The target was small ribosomal subunit protein uS8 from Prochlorococcus marinus: MANHDPISDMLTRIRNASEKRHQTTRVPASRMSRSIAKVLQQEGFISEISEEGEGVRTHLVLELKYSGKHRHPTIRSMQRVSKPGLRIYKNTRALPKVLGGLGMAIISTSKGVMSDRDARKQGVGGEVLCYVY

The starting design was a 71-residue minibinder: SELERQIELRRAALRSRGEGASEEEIFRAFVEEVAAVRRVARSGRLTEDEAWEVEISAFELFVELMIAASQ

The predicted pose of the binder on its target:
């Protein structure tokens, strides 16, 4: 069955798995989910990405990270910003500034999906998909 | 409970400073509220798990304010 907001579905799956302290979570593989997962890995929010299955049934397997003696998830929260009924675009100068190690924004740009920091470095703006804390 | 009180306190402080504010001001307010929660946790008035929950609640409001400021 088609998901009306596959990005929100991915974020919910990550949140649910993190709350239960699972080691991994599975999300349907797509160009967008691969791109988001890669940004999460590059920025240190997840450890590994692998793929299982074939064709349209391929899933990403995301290895989640936990830290400290209380094993709190490295991803505290992810909040969907732009969604089908309300798209939020920002040009390069309007991109969120540094979150100071507290988090990031994931931006969909003409040059690919990337963090707010990378988008600023490349001089591109785009659609703000989510904030990660 | 102290947890509920801290959630309300951090969100009220963030809303008061962040409504109608620039994105930079909203971010600075958020950083200050996170610092406040961590001080309360170090004092023993919140457990580490409770402080973690308060920070998440504050982050959720921070995102709402950032979206509003972008419109």

The site combined target strands, carrying R76, S77, Q79, Y131 and Y133, with loops that presented H72, P73 and the nonpolar V81, L99 and L102. The binder met it with its second and third helices. All structures and binding effects described here were predicted by computation, not measured. Each variant was made from, and compared with, the best design so far, called the reference.

The first variant changed F to L at position 30 and I to T at position 67. The phenylalanine had rested on target L102 and Y133, the isoleucine on V81. After these changes, the binder showed a loss in predicted affinity. No reliable bound arrangement emerged, so neither change could be singled out.

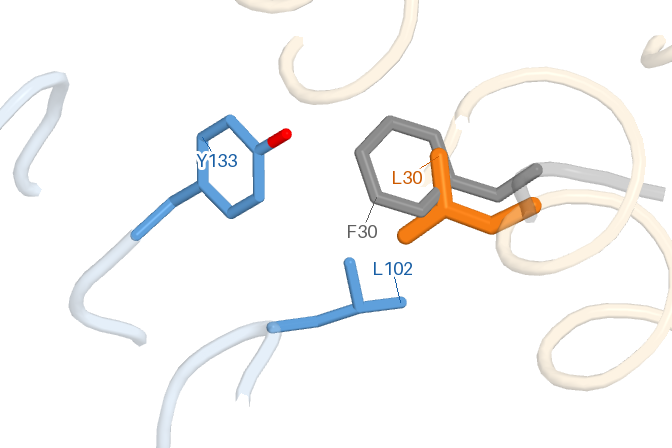
F to L at position 30, with the old side chain gray, the new one orange, and target L102 and Y133 blue. The close-ups each come from a single predicted structure, whose polar contacts are dashed; the description keeps to bonds found in a majority of the models.

In the second helix, F to N at position 27 replaced a ring that lay against target L99. Predicted affinity improved, and this variant became the reference. The asparagine only grazed target K97 and L99. A small polar group may have suited this loop better, though the contacts did not explain the gain.

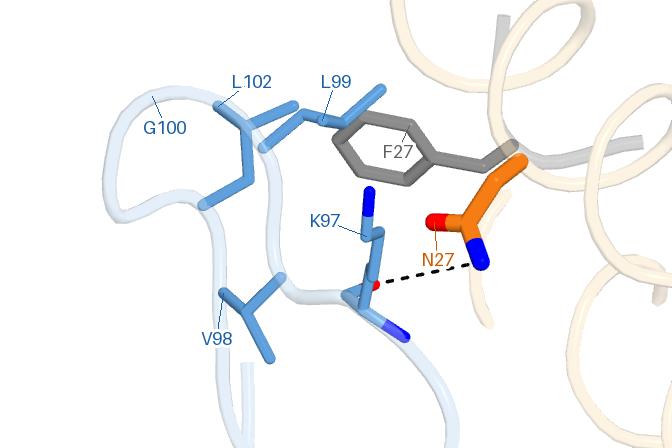
F to N at position 27, beside target K97, V98, L99 and G100.

The change of F to Y at position 30 added a hydroxyl to the ring touching target L102 and Y133. Against the reference, computed binding was far worse. The tyrosine met target L99 and Y133, while binder I56 lost target R76 and binder F59 lost target Y131 and V132. Accommodating the hydroxyl probably disturbed the neighboring helix's fit.

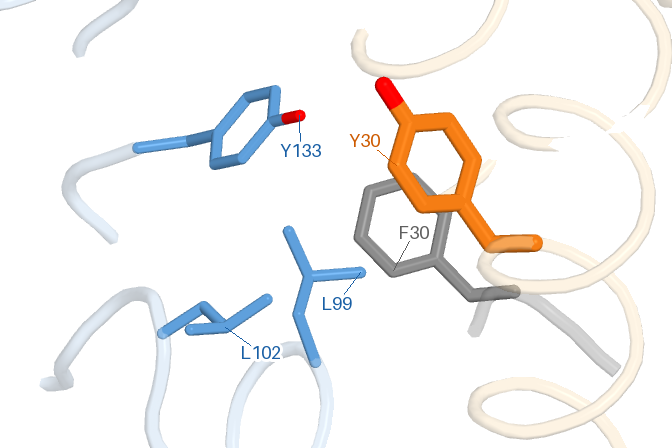
F to Y at position 30, with target L99, L102 and Y133.

In the third helix, I to F at position 67 enlarged a residue that touched target V81 and I88 in the reference. Following this change, the binder was predicted to bind less tightly. The ring scarcely reached V81 and no longer met I88, suggesting that shape mattered more than nonpolar bulk.

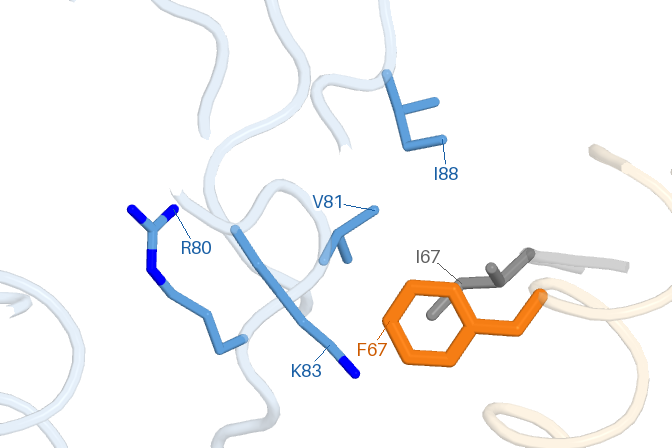
I to F at position 67, near target V81 and I88.

The change of F to A at position 59 removed a ring spanning target S77, Q79, Y131, V132 and Y133. The binder carrying it fell far short of the reference in predicted binding. Alanine reached only Y133, and binder I67 lost target I88. A new hydrogen bond from binder N27 to the target's G100 backbone apparently could not replace so much packing.

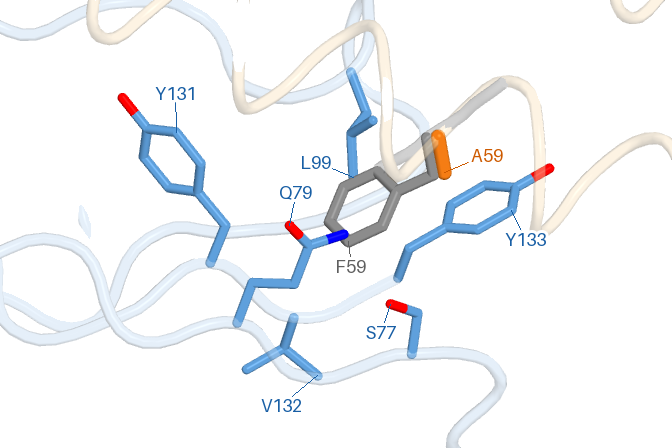
F to A at position 59, with target S77, Q79, Y131 and Y133.

Next, I to L at position 67 moved the branch point of the side chain touching target V81 and I88. Modelled with the target, this variant appeared to bind more weakly. Leucine kept V81 but missed I88, as phenylalanine had, and both changes cost binder F59 its contact with target V132. Isoleucine's shape may have seated the helix better.

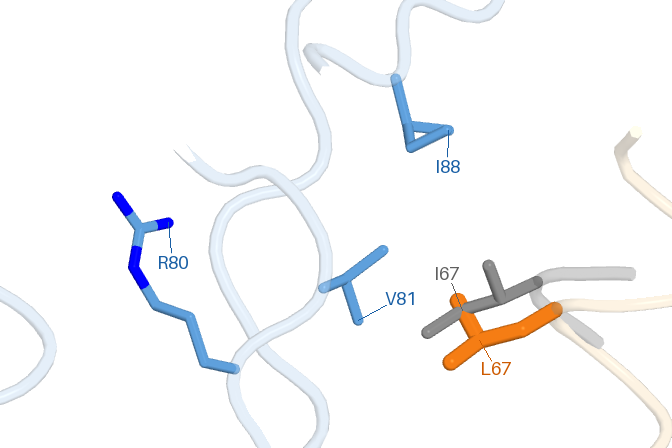
I to L at position 67, beside target R80, V81 and I88.

Another variant combined V to R at position 31 with V to I at position 63. The former valine had touched target L99, the latter Q79 and Y131. After these changes, predicted affinity dropped steeply. Both replacements kept those partners, although binder F59 lost target V132. A charge beside nonpolar surface or crowding by isoleucine could have been responsible, but the effects were not separated.

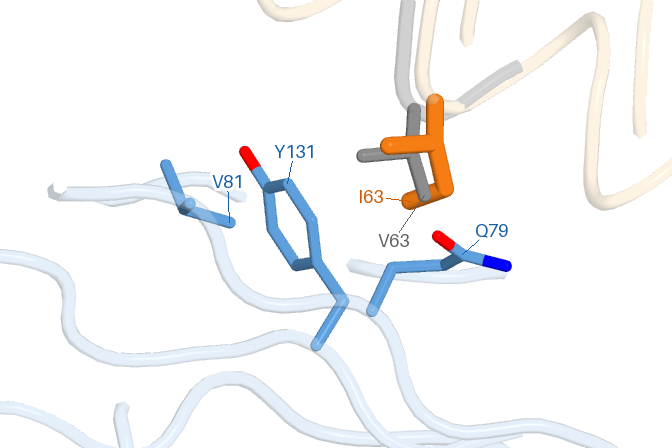
V to I at position 63, with target Q79, V81 and Y131.

The changes R to E at position 38 and E to Y at position 60 came together. The arginine had stood near the similarly charged target R76, and the glutamate had just brushed target Q79. Computed affinity improved, and both changes entered the reference. Binder E38 made no lasting contact, whereas Y60 hydrogen-bonded to target S77 and lay against Q79. Binder N27 also gained target V98, and binder F59 gained target M78 and L99. Relieved repulsion and added packing may both have helped.

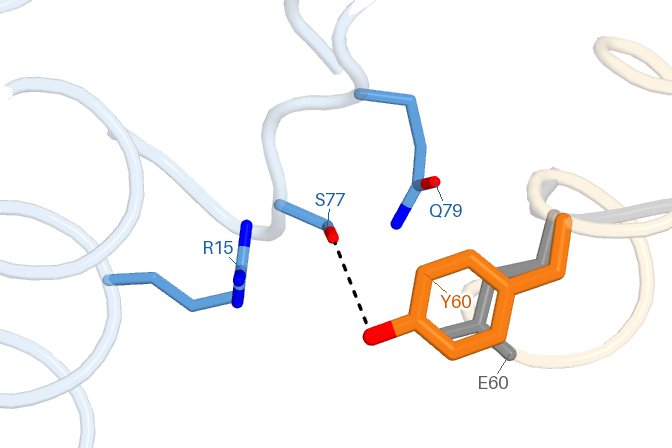
E to Y at position 60, near target R15, S77 and Q79.

The reversal of Y to E at position 60 removed the tyrosine from target S77 and Q79 while keeping binder E38. Relative to the reference, predicted binding was worse. Glutamate only skimmed those partners, and binder F59 lost target M78. This isolated a contribution from the tyrosine, probably through its combined packing and hydrogen bonding.

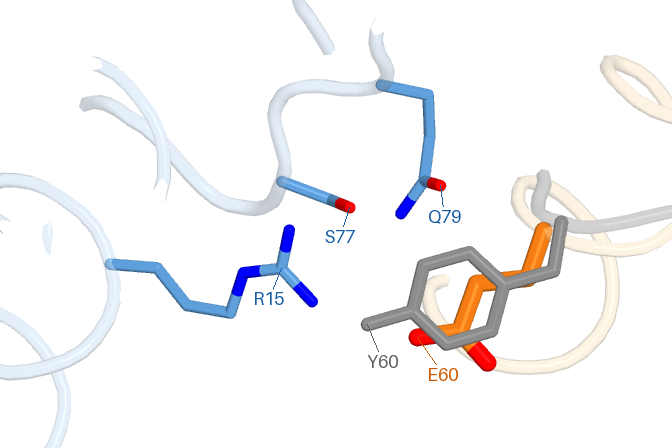
Y to E at position 60, with target R15, S77 and Q79.

The change of V to W at position 34 enlarged a side chain resting on target L102. Following it, the binder was expected to bind much less tightly. Tryptophan touched target L99 and Y133 and hydrogen-bonded to the latter, but binder N27, E55 and F59 lost packing against target V98, Y133 and M78, respectively. Its bulk likely displaced these established contacts.

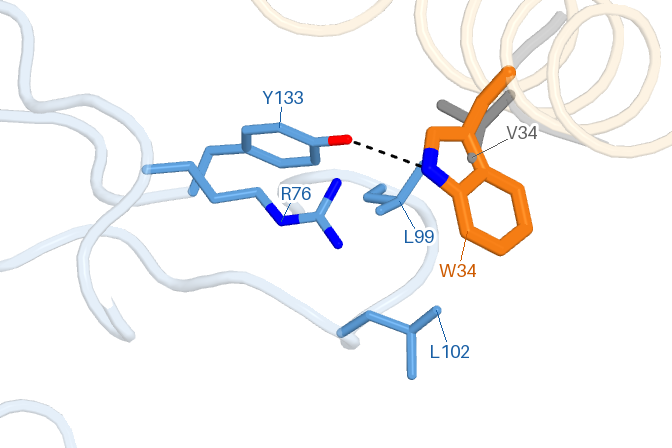
V to W at position 34, beside target L99, L102 and Y133.

With N to E at position 27, a carboxylate replaced the amide of a residue that now touched target V98 and hydrogen-bonded to the L99 backbone. This binder greatly underperformed the reference in predicted binding. Glutamate instead engaged target K97 and its backbone, while binder F59 lost target M78 and L99. The longer, charged side chain seemingly held the loop in a less favorable way.

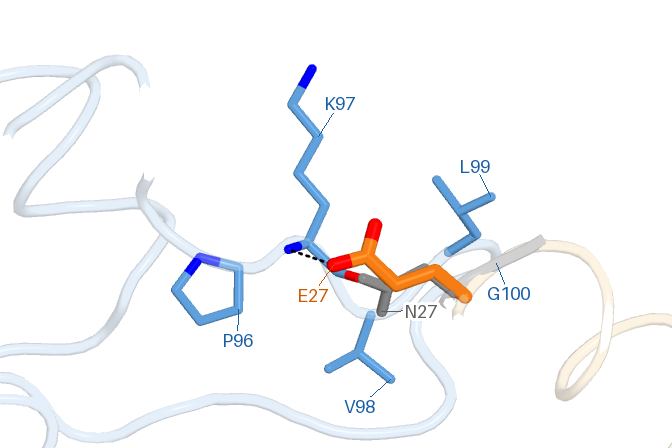
N to E at position 27, with target K97, V98 and L99.

The change of E to I at position 55 replaced a residue that formed a salt bridge with target R76 and both packed against and hydrogen-bonded to Y133. In the modelled complex, the variant seemed a far weaker binder. Isoleucine retained only the packing, which suggested that the polar interactions were the glutamate's main contribution.

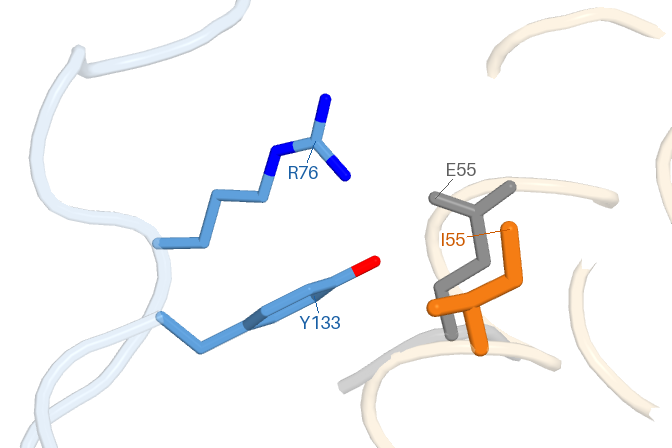
E to I at position 55, beside target R76 and Y133.

Then N to E at position 27 was paired with W to Y at position 52. The asparagine had engaged target V98 and L99, the tryptophan H72, P73 and R76. After both changes, the binder showed a large loss in computed affinity. Tyrosine kept the tryptophan's partners, while glutamate again moved to target K97. Since glutamate alone had been very costly, the tyrosine's effect remained unclear.

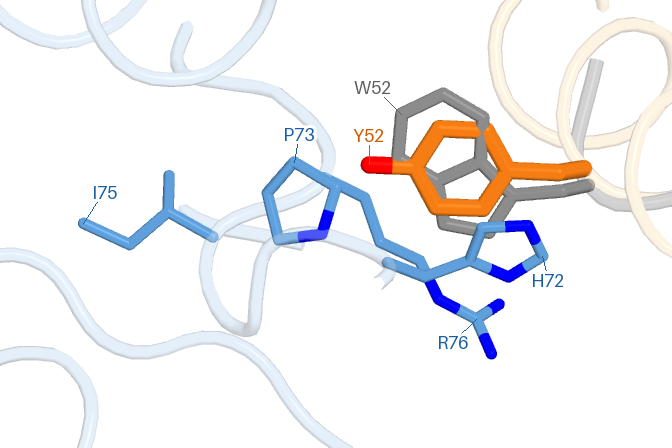
W to Y at position 52, with target H72, P73 and R76.

Adjacent residues changed in F to Y at position 59 and Y to R at position 60. The phenylalanine had covered target S77, M78, Q79, L99, Y131 and Y133, and the tyrosine had engaged S77 and Q79. Predicted affinity was sharply diminished. Binder Y59 hydrogen-bonded to the target backbone at Q79 and Y131 but lost M78, while binder R60 kept Q79 without bonding to S77. Burying a hydroxyl, losing the ring at position 60, or both may have outweighed the new bonds.

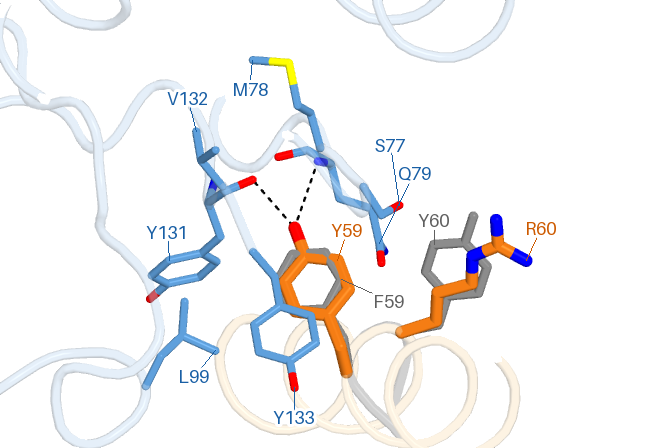
F to Y at position 59 and Y to R at position 60, with target S77, M78, Q79 and Y131.

The change of W to R at position 52 replaced the ring lying against target H72, P73 and R76. Compared with the reference, computed binding was better, and the change was kept. Arginine still packed against H72 and added a hydrogen bond to the P73 backbone. That bond plausibly outweighed both the nearby positive charge of target R76 and the lost packing of binder E48 against target H70.

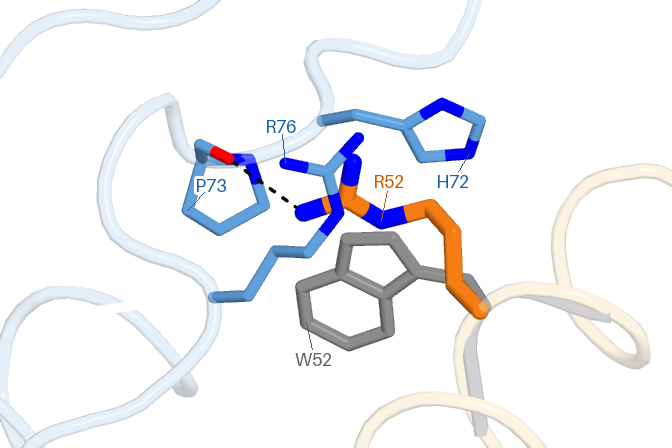
W to R at position 52, beside target H72, P73 and R76.

A further variant joined I to M at position 56 with F to L at position 59. The isoleucine had touched target R76, and the phenylalanine the broad patch around Q79 and Y131. Following these changes, the binder was predicted to bind far less tightly. It could not be placed reliably on the target. Losing the ring was a plausible cause, given the alanine result, but the methionine's part was unknown.

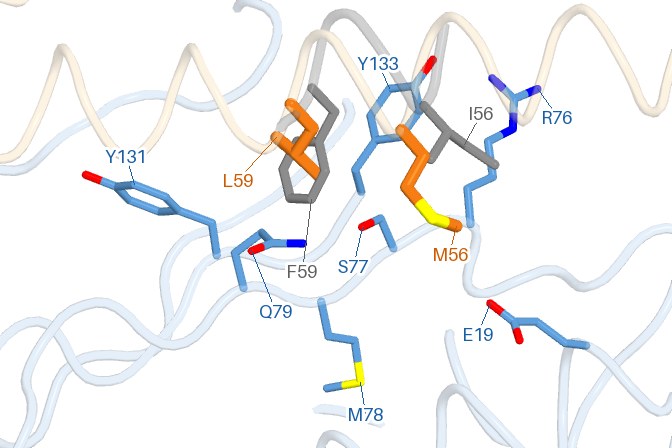
I to M at position 56 and F to L at position 59, with target R76, Q79, Y131 and Y133.

The best design overall carried F to N at position 27, R to E at position 38, W to R at position 52 and E to Y at position 60. Its interface was confidently modelled, and its predicted binding was far better than that of the starting design.

Its sequence was: SELERQIELRRAALRSRGEGASEEEINRAFVEEVAAVERVARSGRLTEDEAREVEISAFYLFVELMIAASQ

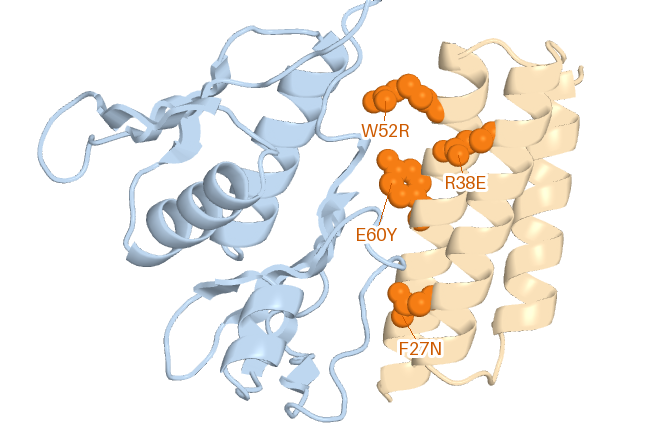
The final complex, with the target pale blue, the binder pale orange and the side chains that differ from the start as orange spheres.

The predictions favored a nonpolar center with well-placed polar groups around it. Binder F59 covered the target strands, and binder F30 lay against target L99, L102 and Y133. Nearby, the preferred binder residues were a compact valine at position 34 and isoleucine at 67, with valines retained at 31 and 63. Polar recognition came from glutamate at 55 for target R76 and Y133, tyrosine at 60 for target S77, and asparagine at 27 and arginine at 52 for the target backbone. Removing the positive charge at binder position 38 may have helped, but was never tested alone.

The predictions disfavored shrinking binder F59, adding a hydroxyl to F30, placing tryptophan at 34 or glutamate at 27, and making position 55 nonpolar. New hydrogen bonds accompanied predicted gains only where the central packing was preserved.